The target is ribonuclease Z from a Flavobacteriales bacterium.

Target sequence: MKIEHSENFVIVKKDTNQLENFIISLETKINNQLRDKNMIIDLLDFSELTSDLLKLFLKLIVICQKSNNSFVIVNNHINLNEVSDEMMVVPTIQEAKDIVEMEIIERELGM

Starting nanobody, numbered sequentially along the chain: EVQLVESGGGLVQAGGSLRLSCVASGITFGNGIGAWYRQPPGNERDWVATIYGDITVYADSVKGRFTVSRDNAKNTLYLQMNSLEPEDTATYYCWDNYDEIWGQGTLVTVSS

Folding the sequences together gives this model.
């Protein structure tokens, strides 16, 4: 996995890792090195992604929600009508950045 | 040392059922992801099912017929296979996240 740090978030890219390995590595980092970070998960290169496979991220989403942090998935191949309501999936990195920044403002206003 | 040992394969007629087991040592399934893969004769290894906490996901070809589960007390991953079809003939492997270790697998042959 590749990790890019920014002021308000980190971008974690799935590269050649098997999805299961990626998810476990991500869980470990979220609980340690990336604790309390807003997360953008870049899955643009994952052409085999399905709405069912996205369910594997639900545990990670709950972890981030409990620490009051954003978790936004980036993929442009999935049928969004089939995605669970708990998930924020957007087609571009820029939209993910915009979502994270909006959510930070909402949290600061007590919304 | 990390080891995964698959068992429960065999010859079964179409429409039949088998339960595969995968016993792990050196790692613990209960804290992570367990998965089943299969390699049909002459083909590449294909994903079958994954369990992560309470979440289970399945390949479309096995939905409704296969159930993945685990027993944390026995550190064992299971694959219950029902309504077996000849297309399910393959060597079945369990997988964990530790060093991508694969066992020797367990052969399932479904005859028509």
């Amino acid at each position: 996995m590749k990790i890019e740090h920014s002021e308000n978030f980190v971008i974690v890219k799935k590269d050649t890792n098997q999805l299961e390995n990626f998810i476990i590595s991500l869980e470990t980092k979220i609980n340690n090195q990336l604790r309390d970070k807003n997360m953008i998960i870049d899955l643009l290169d994952f052409s085999e992604l399905t709405s069912d496979l996205l369910k594997l991220f639900l545990k990670l989403i709950v972890i981030c929600q409990k620490s009051n942090n954003s978790f936004v998935i980036v993929n442009n191949h999935i049928n969004l009508n089939e995605v669970s309501d708990e998930m924020m999936v957007v087609p571009t990195i820029q939209e993910a950045k915009d979502i994270v920044e909006m959510e930070i403002i909402e949290r600061e206003l007590g919304m | 040392e990390v080891q995964l040992v698959e068992s429960g394969g065999g010859l079964v007629q179409a429409g039949g059922s088998l339960r595969l087991s995968c016993v792990a040592s050196g790692i613990t399934f209960g804290n992570g992801i367990g998965a089943w893969y299969r390699q049909p004769p002459g083909n590449e290894r294909d994903w079958v099912a994954t369990i992560y906490g309470d979440i289970t996901v399945y390949a479309d070809s096995v939905k409704g017929r296969f159930t993945v589960s685990r027993d944390n007390a026995k550190n064992t991953l299971y694959l219950q296979m029902n309504s077996l079809e000849p297309e399910d003939t393959a060597t079945y492997y369990c997988w964990d996240n530790y060093d991508e270790i694969w066992g020797q697998g367990t052969l399932v042959t479904v005859s028509s």

Every structure and outcome here is a computational prediction, and none comes from an experiment.

The first variant, Y52W/N97T, is predicted to be damaging. In the starting nanobody, Tyr52 of CDR2 lies against the target's Ile23, Leu56 and Lys59 and hydrogen-bonds to its Glu27, while Asn97 of CDR3 touches target Ile24. The variant cannot be placed reliably, so there are no new contacts to read, and the starting design remains the parent sequence.

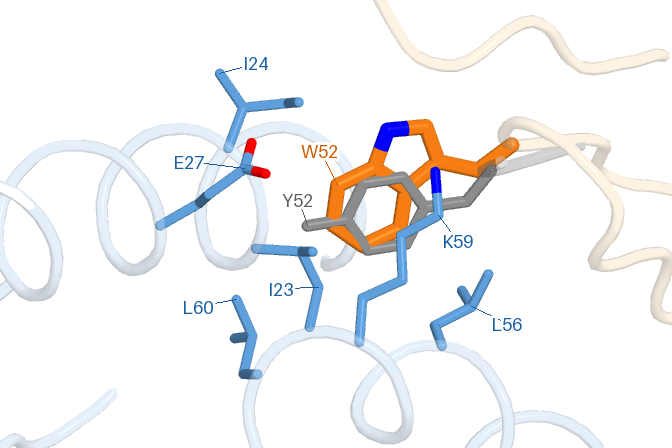
Y52W, with the old side chain gray, the new one orange, and target residues including Ile23, Glu27 and Leu56 blue. Only one of the repeated predictions is pictured each time, with dashes for its possible hydrogen bonds; only those that persist from model to model count as bonds in the text.

With T50K/Y52W/N97T, predicted binding is greatly improved. In CDR2, Lys50 replaces threonine's hydrogen bond to target Glu20 with a salt bridge and also lies along target Leu53. Binder Trp52 gives up the hydrogen bond to target Glu27 but reaches Ile24, and binder Thr97 touches target Glu20 and Ile24. The binder's Tyr58 gains a backbone hydrogen bond to target Asp52, and its Asp60 no longer sits near that like charge, though its Glu100 loses a hydrogen bond to target Asn21.

Only T50K separates this variant from the first, so lysine makes the difference in this background, probably by pairing its charge while its aliphatic stem covers the leucine. All three mutations enter the parent sequence.

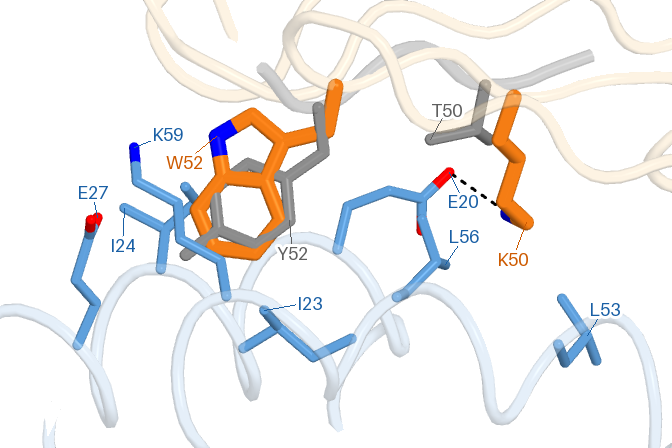
T50K and Y52W beside target Glu20, Ile24, Glu27 and Leu53.

V57F/T97H sharply reduces predicted binding. The parent's Val57, in CDR2, nestles among target Asp52, Leu53, Lys55 and Leu56, and its Thr97 meets target Glu20 and Ile24. Rings may be too bulky at one or both sites, but no dependable complex emerges to show it.

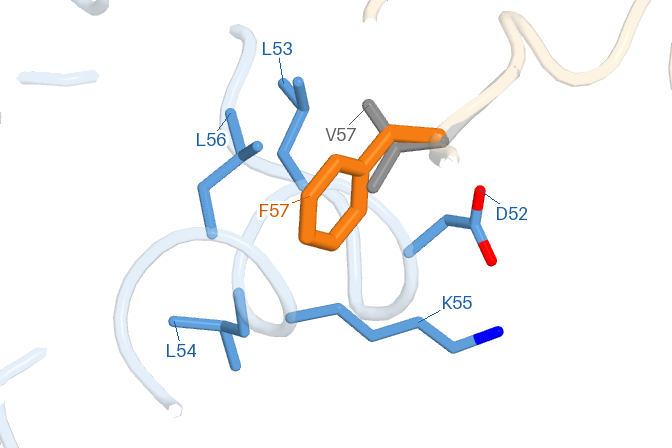
V57F overlaid on the parent's pose, near target Asp52, Leu53 and Leu56.

W52F/I55F/V57L is predicted to be severely damaging. All three CDR2 positions touch target Leu56 in the parent, and all stay hydrophobic, yet the variant's placement is uncertain. This suggests that the surface selects for shape as well as greasiness.

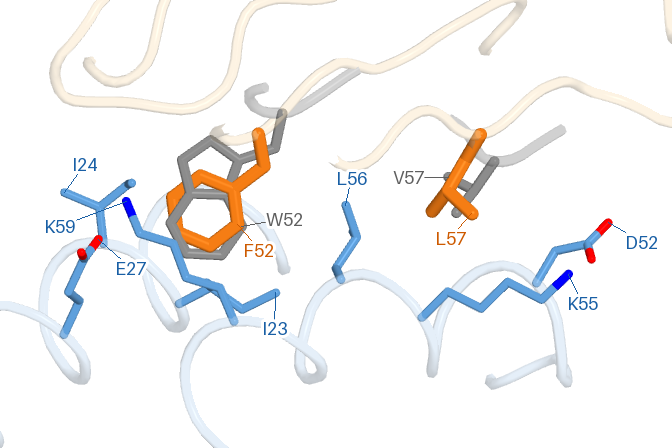
W52F and V57L with target Ile23, Lys55 and Leu56.

Y98Q/E100T, in CDR3, is predicted to be tolerated, with binding essentially unchanged. Binder Tyr98 rests on target Ile24 and binder Glu100 only grazes target Asn21, whereas neither replacement keeps a steady contact. Those contacts appear dispensable here, and the parent sequence stays as it is.

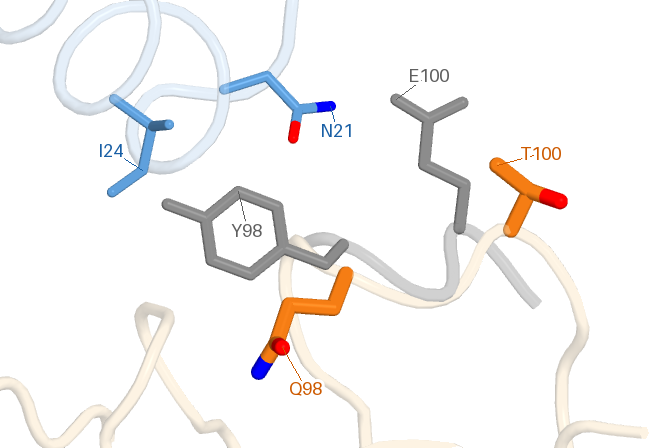
Y98Q and E100T near target Asn21 and Ile24.

Predicted binding is much reduced by G34N/K50T/T97Y. The variant removes the salt bridge to target Glu20, enlarges binder residue 97 next to it, and adds a side chain at CDR1's Gly34, which has no stable target contact. Without a trustworthy structure, these effects cannot be separated.

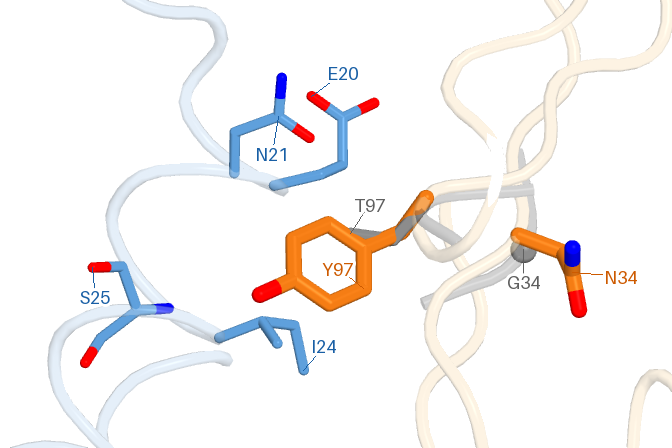
G34N and T97Y overlaid on the parent's pose, near target Glu20 and Ile24.

W52Y/I55V is also predicted to be highly damaging. Binder Tyr52 recovers its hydrogen bond to target Glu27, and the shorter Val55 keeps target Lys55 but trades Leu56 for Leu58. Framework Tyr37 loses its hydrogen bonds to target Gln18 and Glu20, and binder Asp60 again approaches target Asp52. One regained bond apparently cannot pay for a shift across the interface.

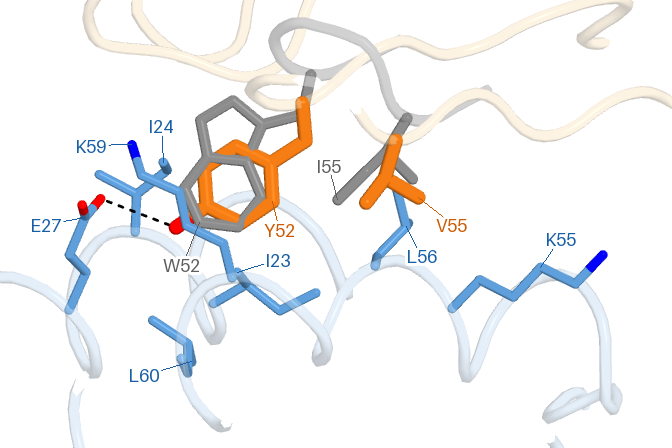
W52Y and I55V against target Glu27, Lys55 and Leu56.

For I33W/W52Y/T97G, predicted binding is greatly reduced. In CDR1, Trp33 keeps isoleucine's contacts with target Glu20, Ile23 and Ile24 and adds Leu56. Binder Tyr52, however, loses target Ile24 and Leu56, binder Gly97 hardly reaches the surface, and the backbone bond to target Asp52 disappears. The new indole may be displacing its neighbor.

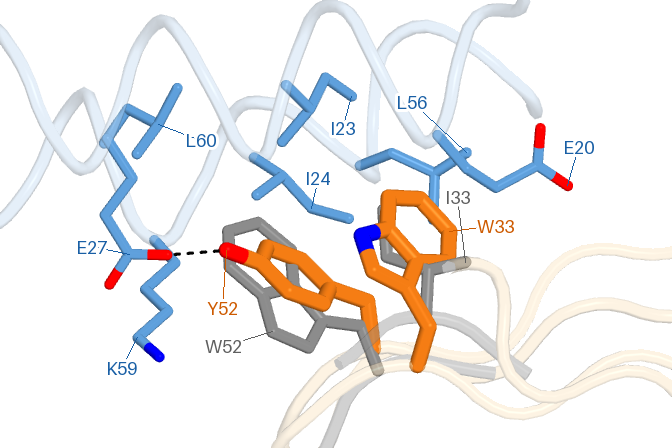
I33W and W52Y among target Ile23, Ile24 and Leu56.

W52M/V57R/Y58D is predicted to do major damage, and it yields no convincing complex. It removes the binder's broad indole, puts arginine where valine meets target Lys55 and two leucines, and brings an acid near target Asp52. Any of these could be unfavorable.

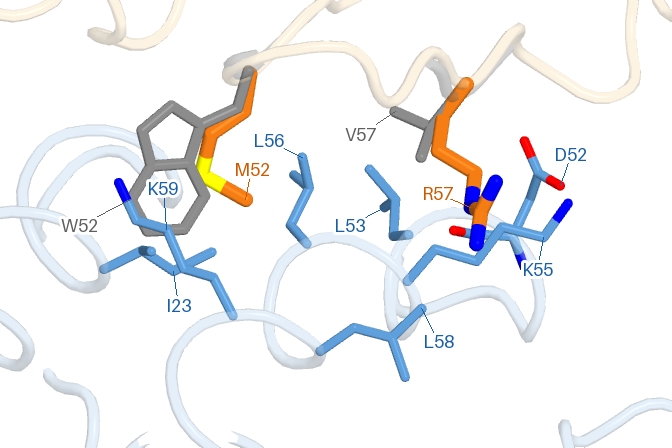
W52M and V57R overlaid on the parent's pose, near target Ile23, Lys55 and Leu56.

With V57I/W95F/Y98S, predicted binding is heavily reduced. Binder Ile57 touches the same target residues as valine. In CDR3, Phe95 rests on target Glu20, which tryptophan only brushes, and Ser98 lets go of target Ile24. The backbone bond to target Asp52 is lost and binder Asp60 moves close to that acid, so CDR2 may be seated less well, though no single mutation can be blamed.

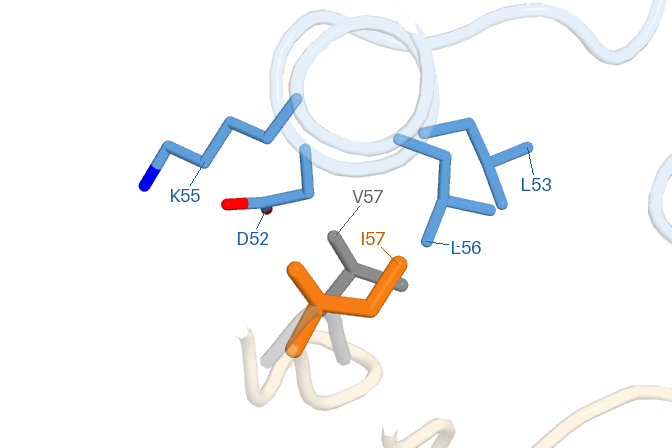
V57I beside target Asp52, Leu53, Lys55 and Leu56.

I33R/V57R strongly reduces predicted binding. The parent's Ile33 and Val57 cover largely nonpolar patches, around target Ile23 and Leu56 respectively. Burying long, charged side chains there is probably costly, although the variant's own contacts are unresolved.

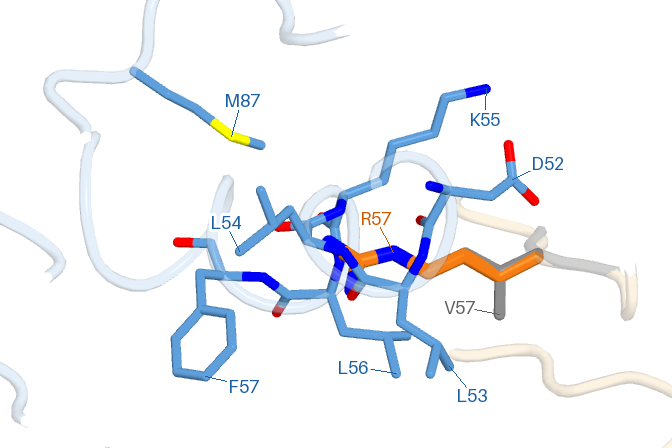
V57R overlaid on the parent's pose, near target Asp52, Lys55 and Leu56.

K50T/T97R/Y98W is predicted to be very damaging. The binder gives up the lysine that pairs with target Glu20 and gains bulk at two CDR3 positions facing target Ile24. No reliable arrangement is found, so an arginine at binder position 97 seems unable to stand in for Lys50 in this combination.

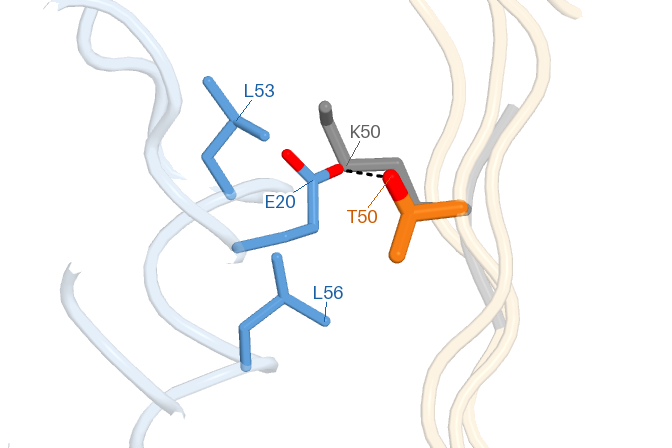
K50T with target Glu20, Leu53 and Leu56.

K50N/Y98F leaves predicted binding much reduced. Binder Asn50 still touches target Glu20 and hydrogen-bonds to it, but the salt bridge and the contact with target Leu53 are gone, as is the backbone bond to target Asp52. Binder Phe98 no longer holds target Ile24. Since Y98Q/E100T sheds that contact without apparent cost, the missing lysine is the likelier cause.

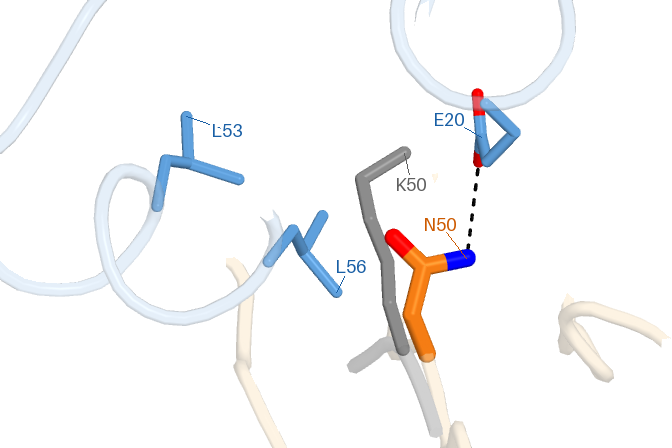
K50N beside target Glu20, Leu53 and Leu56.

The mutations K50M/W52S/W95K are predicted to be severely damaging together. Methionine cannot pair with the charge of target Glu20, serine is too small to cover the target patch from Ile23 to Leu56, and lysine replaces a lightly engaged CDR3 ring. The first two losses offer a plausible explanation, but the complex is too uncertain to confirm it.

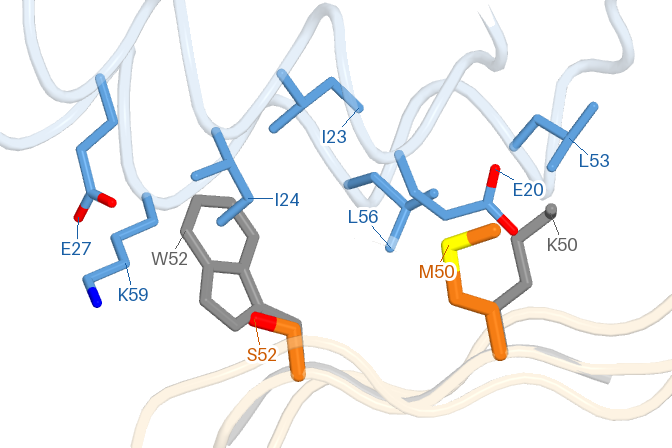
K50M and W52S overlaid on the parent's pose, near target Glu20, Ile23 and Leu56.

For I33L/E100D, predicted binding is steeply reduced. Binder Leu33 meets target Glu20, Ile23 and Ile24 just as isoleucine does, and binder Asp100 loses only a glancing contact with target Asn21. The contacts do not explain a drop this large.

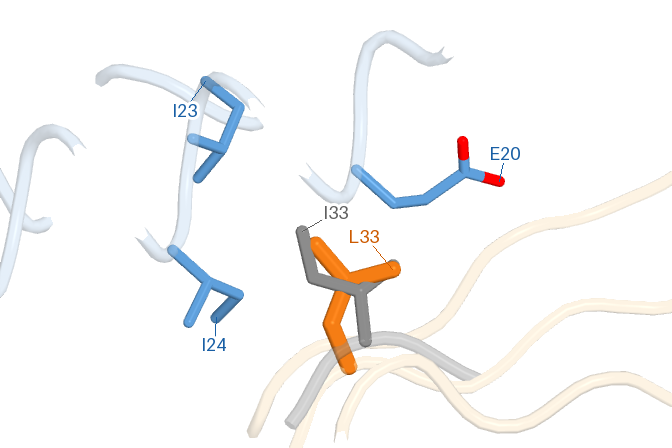
I33L against target Glu20, Ile23 and Ile24.

K50T/W52Y/I55V is predicted to be strongly damaging. Binder Thr50 and Tyr52 restore the starting hydrogen bonds to target Glu20 and Glu27, at the expense of the salt bridge and the indole's reach to target Ile24. Binder Val55 keeps only target Lys55, which binder Val57 now misses. Target Asp52 again loses its bond to the binder's backbone and has binder Asp60 nearby. Neutral hydrogen bonds look like a poor exchange for charge pairing and broad coverage.

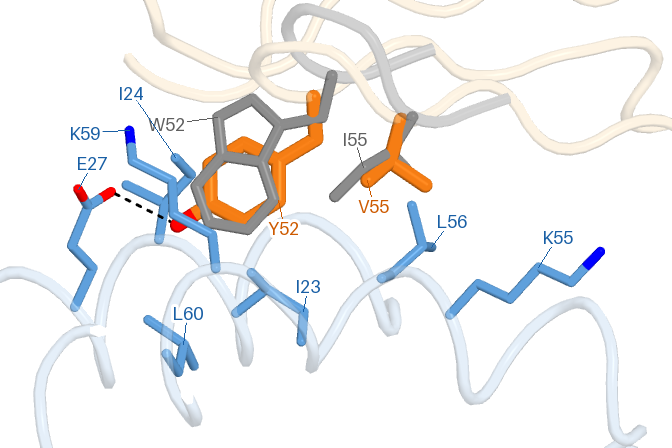
W52Y and I55V with target Ile24, Glu27, Lys55 and Leu56.

Predicted binding is greatly reduced by K50N/I55A/T97W. The variant removes the charge facing target Glu20, trims the side chain lying on target Lys55 and Leu56, and puts a large ring beside target Ile24. Each could contribute, but there is no credible structure to inspect.

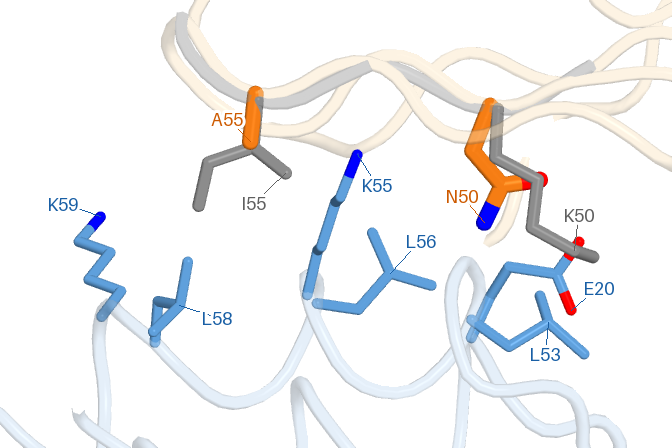
K50N and I55A overlaid on the parent's pose, near target Glu20, Lys55 and Leu56.

W95Y/Y98P is predicted to be advantageous. Where the parent's Trp95 only skims target Glu20 and Asn21, Tyr95 settles against target Gln18 and Glu20 and hydrogen-bonds to Asn21. Binder Pro98 gives up target Ile24, while binder Glu100 regains its hydrogen bond to target Asn21. A smaller ring with a hydroxyl probably suits this polar edge, and proline may help shape the loop, though neither is tested alone. Both mutations join the parent sequence.

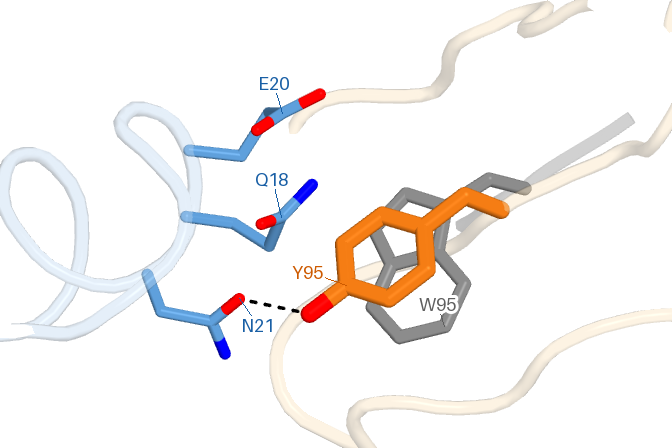
W95Y beside target Gln18, Glu20 and Asn21.

I33V/A35P sharply reduces predicted binding relative to the new parent. In CDR1, valine shortens the side chain covering target Glu20, Ile23 and Ile24, and proline replaces an alanine that scarcely reaches Glu20. Thinner packing or a distorted backbone could be responsible, but the variant has no well-defined placement.

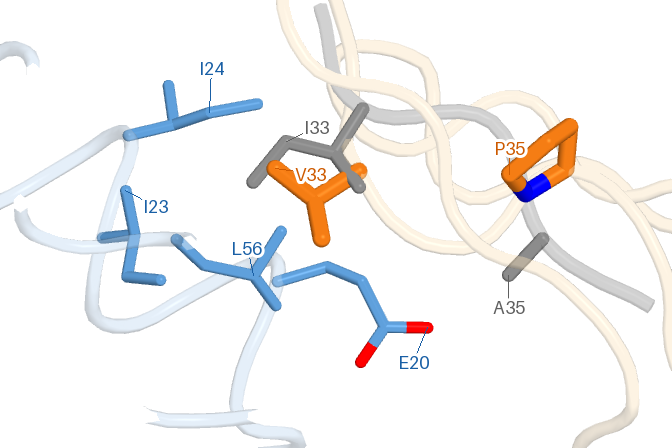
I33V and A35P near target Glu20, Ile23 and Ile24.

The best design overall is T50K/Y52W/W95Y/N97T/Y98P. Its predicted binding is greatly improved over the starting nanobody, and its interface is modelled with confidence.

Final sequence: EVQLVESGGGLVQAGGSLRLSCVASGITFGNGIGAWYRQPPGNERDWVAKIWGDITVYADSVKGRFTVSRDNAKNTLYLQMNSLEPEDTATYYCYDTPDEIWGQGTLVTVSS

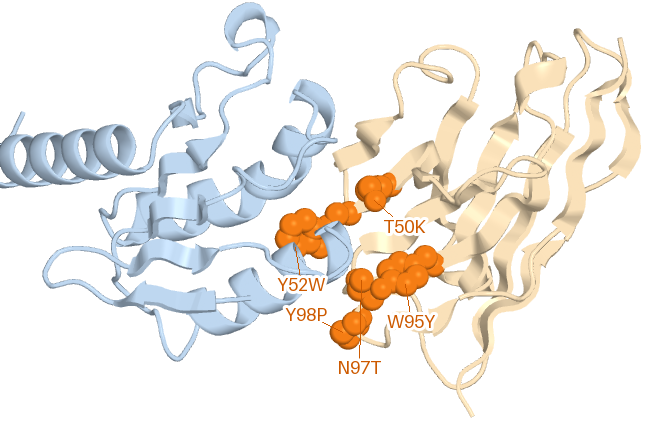
The final complex, with the target pale blue, the binder pale orange, and the side chains that differ from the start as orange spheres.

The predictions favor a binder built around target Glu20 and the neighboring hydrophobic patch of Ile23, Ile24, Leu53 and Leu56. On the binder, the clearest preference is for lysine at 50, pairing with that glutamate. The patch is best covered by a broad tryptophan at 52 and branched aliphatic side chains at Ile33, Ile55 and Val57, with framework Trp47 alongside. At the polar edge, binder Tyr37, Tyr95 and Glu100 supply hydrogen bonds among target Gln18, Glu20 and Asn21, and a small threonine fits at 97. Target Asp52 is best met by the binder's Tyr58 backbone and a salt bridge from its Lys63, with its Asp60 kept away. Binder position 98 need not touch the target.

The predictions disfavor variants that neutralize binder position 50, shrink 52, put arginine at 33 or 57, or add bulk at 57 or 97. These mutations come in combinations, so their individual costs remain inferences, but even variants with conservative swaps at 33, 55 and 57 fare poorly.